# Designing a minibinder for a DUF7417 domain-containing protein

The target is a DUF7417 domain-containing protein from the DPANN group.

Target sequence, possibly a single domain: MKVRAMKFYKELNLYLATAYAEGFCEGESGTEEEQICAWQWLIDTGTCWQLQGFFGRTAQSLIEQEICGKAKKGFPRK

Starting binder: SKAMRKARKELEAIFSASMHKLLAKLKENPNMSKEQVARLLGETISEFMRAVRENGLEQFARLIKLFIQVVELMGKERGVSASEIKKHVQ

This is the structural model for those sequences.
């Protein structure tokens, strides 16, 4: 579970995280690690619960499968 | 089908271009008032929706809704409500 330490995580924003999580636009060429990283970002920011229901259901599944962690205080930094 | 994949790629290109334009403007103008932000976000949605309609891409409702939601969340981050943004949507 090192995705929060990735430089990629620090560079994410609402658009990029959404694109990589869905696998469209910039995210189409995303690696599995980058995709997991984007999902973790959406979880940490709470954004996955503010978008369409697909995002919340997928985030919950990823947390239950331990592919992603629950939101962590202080992330994303700044 | 090949036609559907091509159409989806066209929408994705419009989505990306609109988002890059918006993000650049937000970065270039960090001191905009809330009214200026609301106007920029509303105009972004209007221009996106016009491009969707002009290219016959209305069938991709989920991606269209996602675009609007992301823009609205960018507003929320800056203290601008969805209703304030809507005032500027054509």
């Amino acid at each position: 579970m090192k995705v929060r330490a990735m430089k990629f995580y620090k560079e994410l924003n609402l658009y990029l995280a959404t694109a990589y999580a869905e696998g469209f636009c910039e995210g189409e060429s995303g690696t599995e690690e980058e995709q997991i990283c984007a999902w973790q970002w959406l979880i940490d920011t709470g954004t996955c619960w503010q978008l369409q229901g697909f995002f919340g259901r997928t985030a919950q599944s990823l947390i239950e499968q331990e592919i992603c962690g629950k939101a962590k205080k202080g992330f994303p930094r700044k | 089908s090949k036609a559907m994949r091509k159409a989806r790629k066209e929408l994705e290109a419009i989505f990306s271009a609109s988002m890059h334009k918006l993000l650049a403007k937000l970065k270039e103008n960090p001191n905009m008032s809330k009214e200026q932000v609301a106007r920029l976000l509303g105009e972004t949605i209007s221009e996106f929706m016009r491009a969707v309609r002009e290219n016959g891409l209305e069938q991709f409702a989920r991606l269209i809704k996602l675009f609007i939601q992301v823009v609205e969340l960018m507003g929320k981050e800056r203290g601008v409500s969805a209703s304030e943004i809507k005032k500027h949507v054509q």

All structures and outcomes here come from comparing computer predictions, not from measurements.

## 1. L to F at position 66

On the binder's third helix, L66 nestles against target T18, F24, L51 and F55. Is the binder predicted to bind better with F here?

No, far worse, so the starting design remains the reference. F66 reaches the same residues, but binder R62 loses its backbone hydrogen bond to target Q52, and binder Q69 leaves target L51. The bulkier ring may unsettle its neighbours.

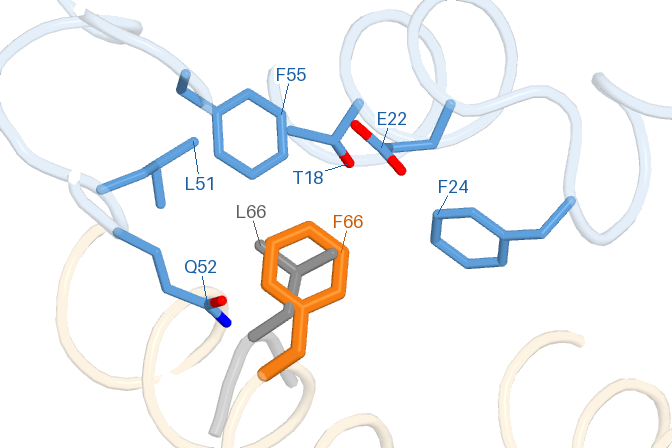
L to F at position 66, with the old side chain gray, the new one orange, and target residues including T18, F24, L51 and F55 blue. Throughout, dashed lines are the polar contacts of just the one model drawn; the description keeps to bonds found in a majority of the models.

## 2. Positions 16, 66, 73 and 76

This variant changes S to M at position 16, L to M at 66, L to R at 73 and K to Q at 76. Alongside L66's contacts, binder S16 hydrogen-bonds to target Y15 and touches C25, binder L73 meets target L14, Q50 and L51, and binder K76 grazes target Q50. Is this an improvement or a regression?

A large predicted regression, and the reference stands. The binder cannot be placed reliably. A charge at the hydrophobic site around position 73 is one suspect, though nothing isolates it.

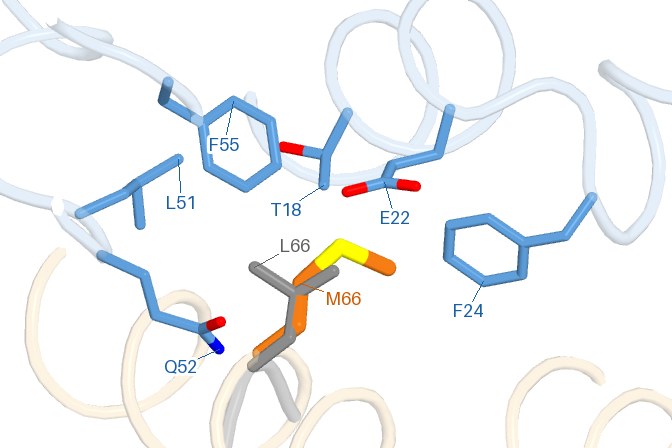
L to M at position 66, laid onto the reference's pose, near target T18, F24, L51 and F55.

## 3. L to I at position 73

Binder L73 rests on target L14, Q50 and L51. Does I help or harm modelled binding?

Neither, really, so L stays. I73 keeps the same partners, suggesting that a similar hydrophobic side chain serves as well.

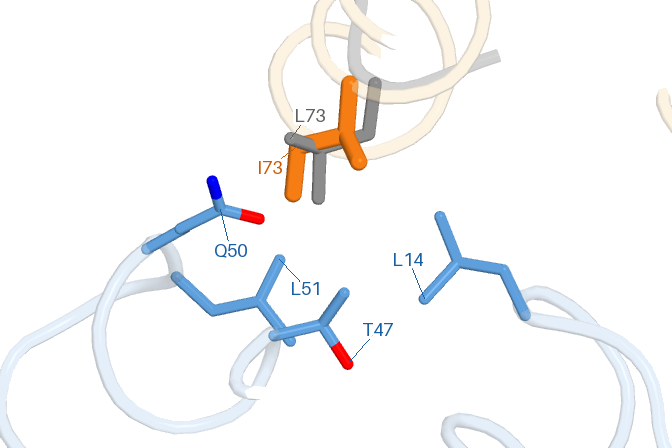
L to I at position 73, beside target L14, Q50 and L51.

## 4. V to I at position 70

Binder V70 touches target L14. Would I strengthen the predicted grip?

Yes, it does, and this variant becomes the reference. I70 contacts target T18 instead, while binder E12 and F15 on the first helix gain contact with target C25. The extra carbon probably fills the interface more snugly.

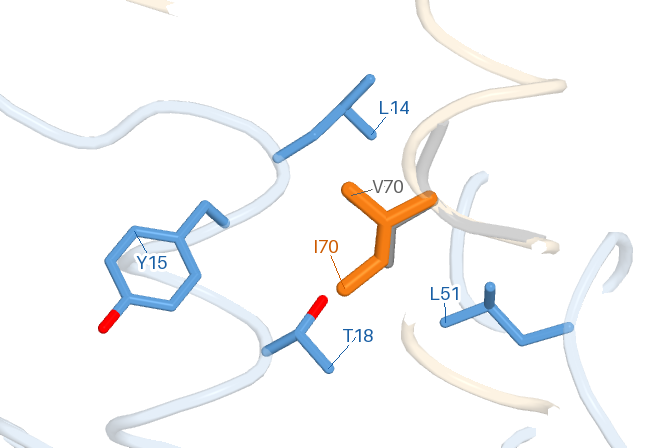
V to I at position 70, among target L14, Y15, T18 and L51.

## 5. Positions 12, 62, 66 and 69

The mutations are E to R at position 12, R to K at 62, L to A at 66 and Q to I at 69. Binder E12 contacts target F24 and C25, and binder R62 forms a salt bridge with target E22. Binder L66 occupies its hydrophobic patch, and binder Q69 meets target L51 and Q52. Does computed binding go up, go down or stay flat?

Down, steeply, leaving the reference unchanged. No dependable arrangement of the complex emerges. Shrinking L66 could leave a cavity, but the other mutations may share the blame.

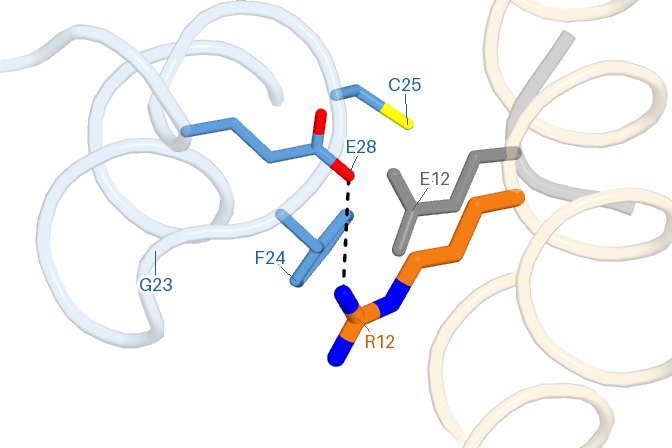
E to R at position 12, near target F24, C25 and E28.

## 6. Positions 12, 62, 66 and 77

Now take E to G at position 12, R to Q at 62, L to M at 66 and E to D at 77. The first three start with the contacts just described, and binder E77 skims target L14. Can this variant out-bind the reference?

No, it is predicted to tie and is set aside. G12 and Q62 hardly reach the target, M66 retains target T18 and F55, and binder D77 gains a salt bridge with target R77. Gains may offset losses, or the lost contacts may matter little.

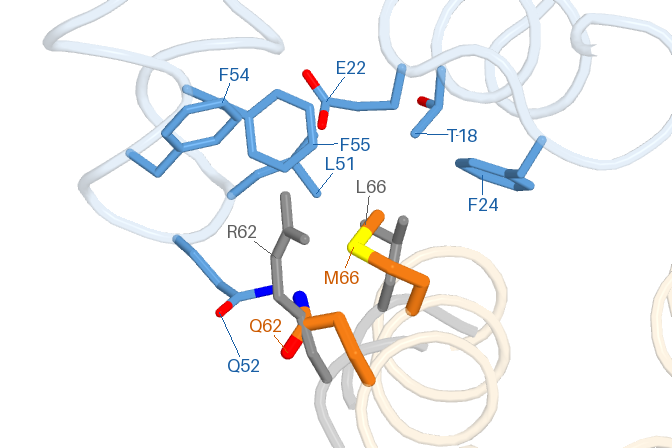
L to M at position 66 and R to Q at 62, near target T18, E22, Q52 and F55.

## 7. I to Y at position 70

Binder I70 lies against target T18. Should we expect better binding with Y?

No, much worse, so I stays. Y70 touches target L14, Y15, T18 and L51, and hydrogen-bonds to T18 and the backbone of L14. These richer contacts do not explain the decline; perhaps the ring is too large to fit comfortably.

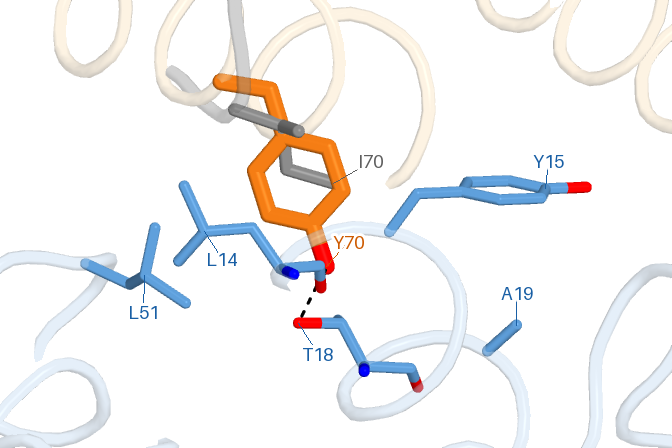
I to Y at position 70, among target L14, Y15, T18 and L51.

## 8. Positions 12, 16, 20 and 63

This variant combines E to L at position 12, S to A at 16, H to N at 20 and L to K at 63. Binder E12 sits on target F24 and C25, close to the like charge of target E28. Binder S16 hydrogen-bonds to target Y15 and E26, binder H20 also bonds to E26, and binder L63 touches target F24. Does predicted binding improve or regress?

It improves, and all four mutations enter the reference. L12 keeps target F24 and C25, A16 touches C25, and N20 preserves the bond to E26. K63 still meets target F24 and adds a salt bridge with E22. Less repulsion and a new charge pair plausibly suit this acidic stretch, though no mutation can be credited alone.

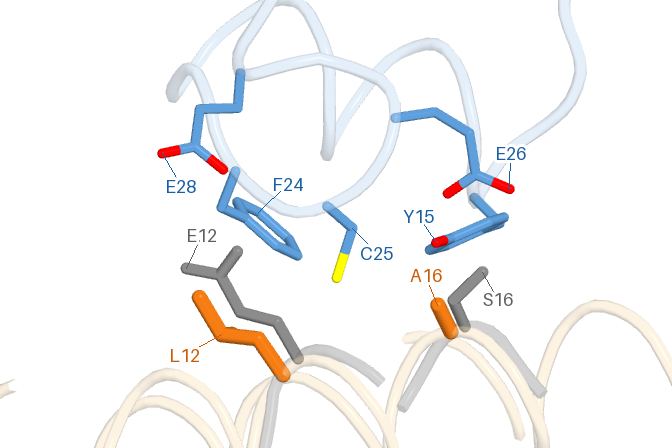
E to L at position 12 and S to A at 16, near target Y15, F24, C25, E26 and E28.

## 9. Positions 23, 62, 69 and 73

Consider L to V at position 23, R to D at 62, Q to F at 69 and L to I at 73. Binder L23 touches target N13 and Y15, and binder R62 has a backbone hydrogen bond to target Q52. Binder Q69 and L73 share target L51, with L73 also reaching target L14 and Q50. Does the combination help or harm?

It greatly harms predicted binding and is dropped. V23 loses steady contact, D62 only brushes target Q52, F69 meets target Q50 and L51, and I73 keeps just target L14. Since I73 alone is tolerated in variant 3, the other mutations or their combination are likelier causes.

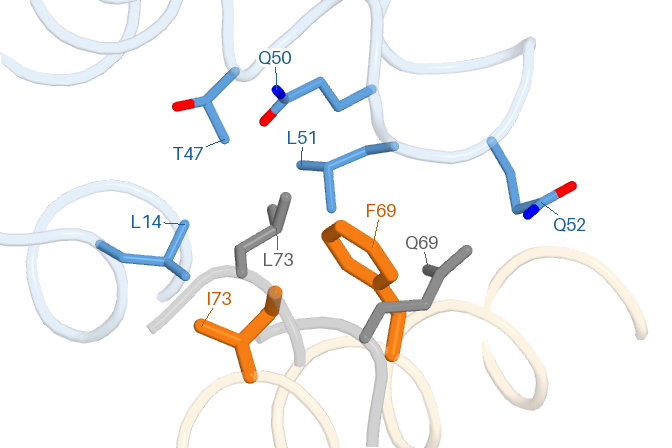
L to I at position 73 and Q to F at 69, beside target L14, Q50, L51 and Q52.

## 10. M to A at position 19

On the first helix, binder M19 leans on target Y15. Would A tighten the modelled grip?

No, it stays roughly where it was, and M remains. A19 still touches target Y15, so a long side chain seems unnecessary.

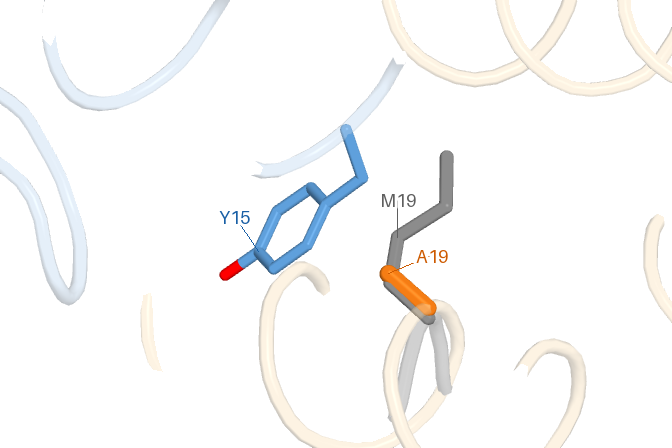
M to A at position 19, beside target Y15.

## 11. M to S at position 19

Here a small polar residue replaces binder M19 against target Y15. Is predicted binding up, down or flat?

Flat, and the reference holds. S19 maintains the contact, which suggests the site also accepts modest polarity.

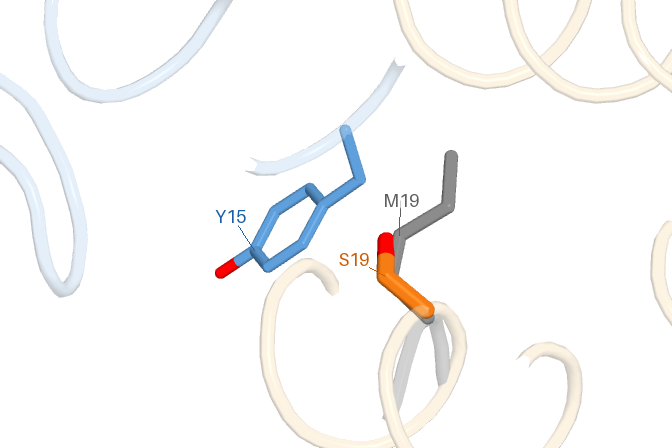
M to S at position 19, beside target Y15.

## 12. F to Y at position 15

Binder F15 sits against target Y15, F24 and C25. Can a variant with Y here beat the reference?

No, the computed result is a tie, so F stays. The new ring keeps the same partners, and its hydroxyl apparently adds little.

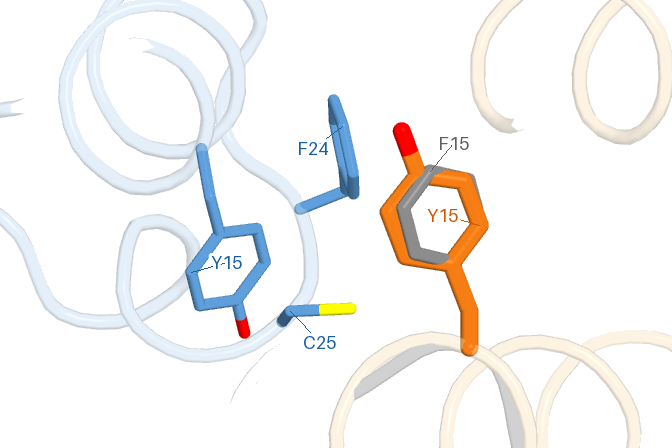
F to Y at binder position 15, near target Y15, F24 and C25.

## 13. M to R at position 19

Return to binder M19 and its contact with target Y15. Is binding predicted to be better with R?

No, far worse, and M is retained. The binder's placement becomes uncertain. Since M, A and S all fit, the likely difficulty is accommodating a large charged group.

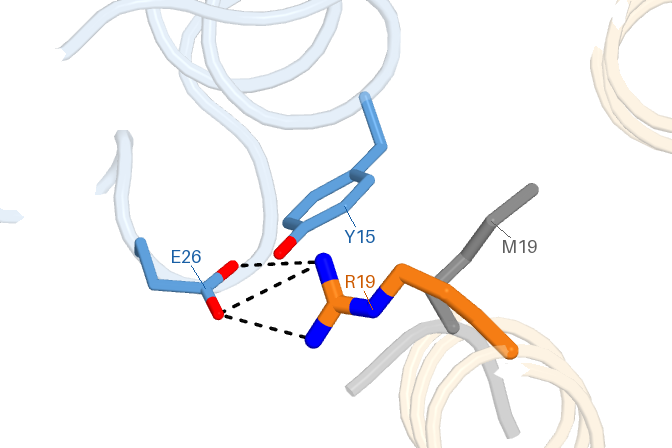
M to R at position 19, near target Y15 and E26.

## 14. M to I at position 74

Binder M74 contacts target L14. Is I a step forward or back for modelled binding?

Neither; it performs on par and is not kept. I74 only grazes target L14, hinting that this contact is peripheral.

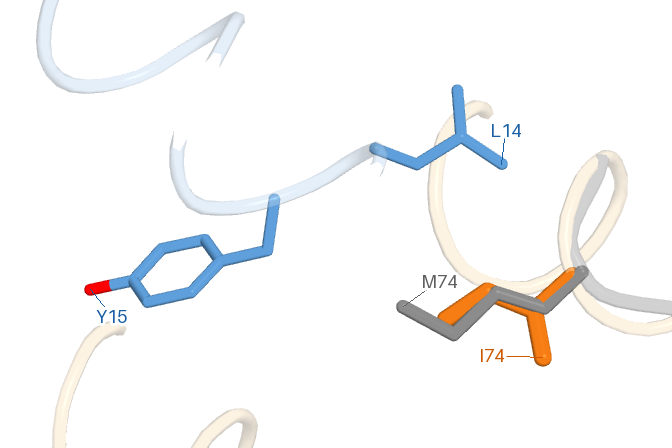
M to I at position 74, near target L14 and Y15.

## 15. Positions 62, 70, 73 and 74

The mutations are R to L at position 62, I to V at 70, L to N at 73 and M to F at 74. Binder R62 bonds to target Q52, and the other three all touch target L14. Binder I70 also meets target Y15 and T18, and binder L73 meets target Q50 and L51. Does this help or harm?

It harms predicted binding severely, so the reference stays. L62 preserves the backbone bond, but V70 and N73 keep only target L14, and F74 makes no lasting contact. Thinner hydrophobic packing along the third helix is a likely explanation.

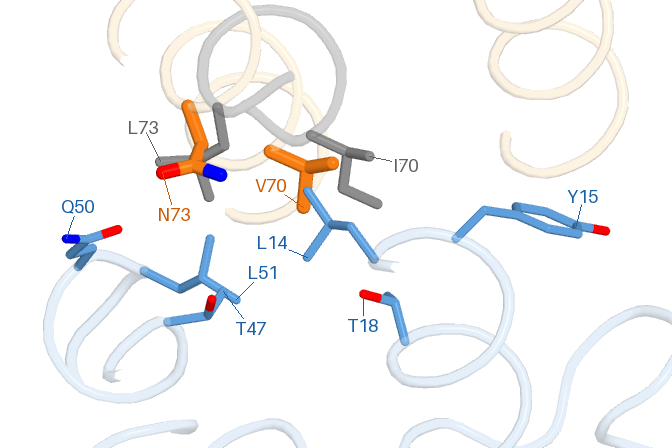
I to V at position 70 and L to N at 73, near target L14, Y15, T18, Q50 and L51.

## 16. R to A at position 62

Binder R62 makes a backbone hydrogen bond to target Q52. Would A strengthen the expected hold?

No, it barely changes, and R stays. A62 makes the same bond, which apparently needs no long side chain.

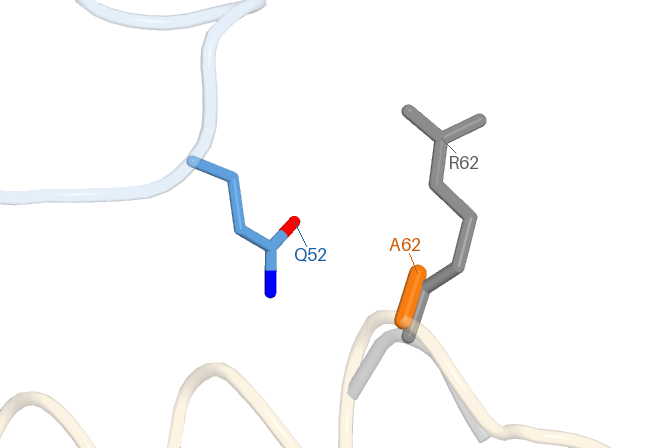
R to A at position 62, beside target Q52.

## What the predictions favor

The best design is variant 8, predicted to bind far better than the start. It carries V to I at position 70, E to L at 12, S to A at 16, H to N at 20 and L to K at 63.

Final sequence: SKAMRKARKELLAIFAASMNKLLAKLKENPNMSKEQVARLLGETISEFMRAVRENGLEQFARKIKLFIQIVELMGKERGVSASEIKKHVQ

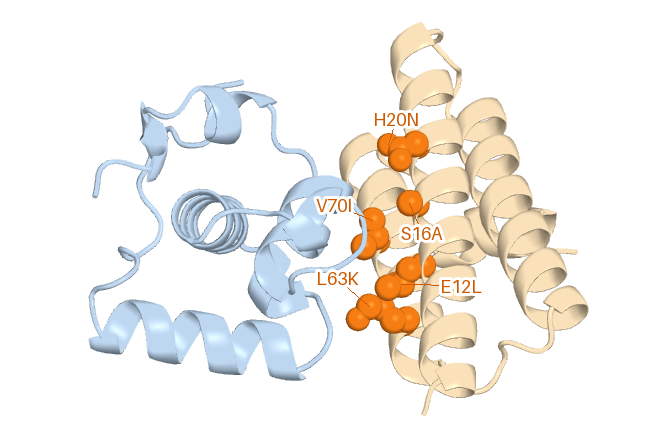
The final complex, with the target pale blue, the binder pale orange and side chains that differ from the start as orange spheres.

On the binder's third helix, the predictions favor medium-sized hydrophobic residues facing target L14, T18, F24, L51 and F55: L at 66, I at 70, and L or I at 73. On the first helix, they accept F or Y at 15 and M, A or S at 19, both against target Y15, with binder L23 alongside. Near target E22, E26 and E28, they favor binder L12, A16, N20 and K63 as a set, combining packing, a hydrogen bond and a complementary charge.

Binder positions 62 and 74 look more forgiving, accepting A and I respectively. The predictions argue against F at 66, Y at 70, R at 19, and combinations that strip hydrophobic contact from the third helix.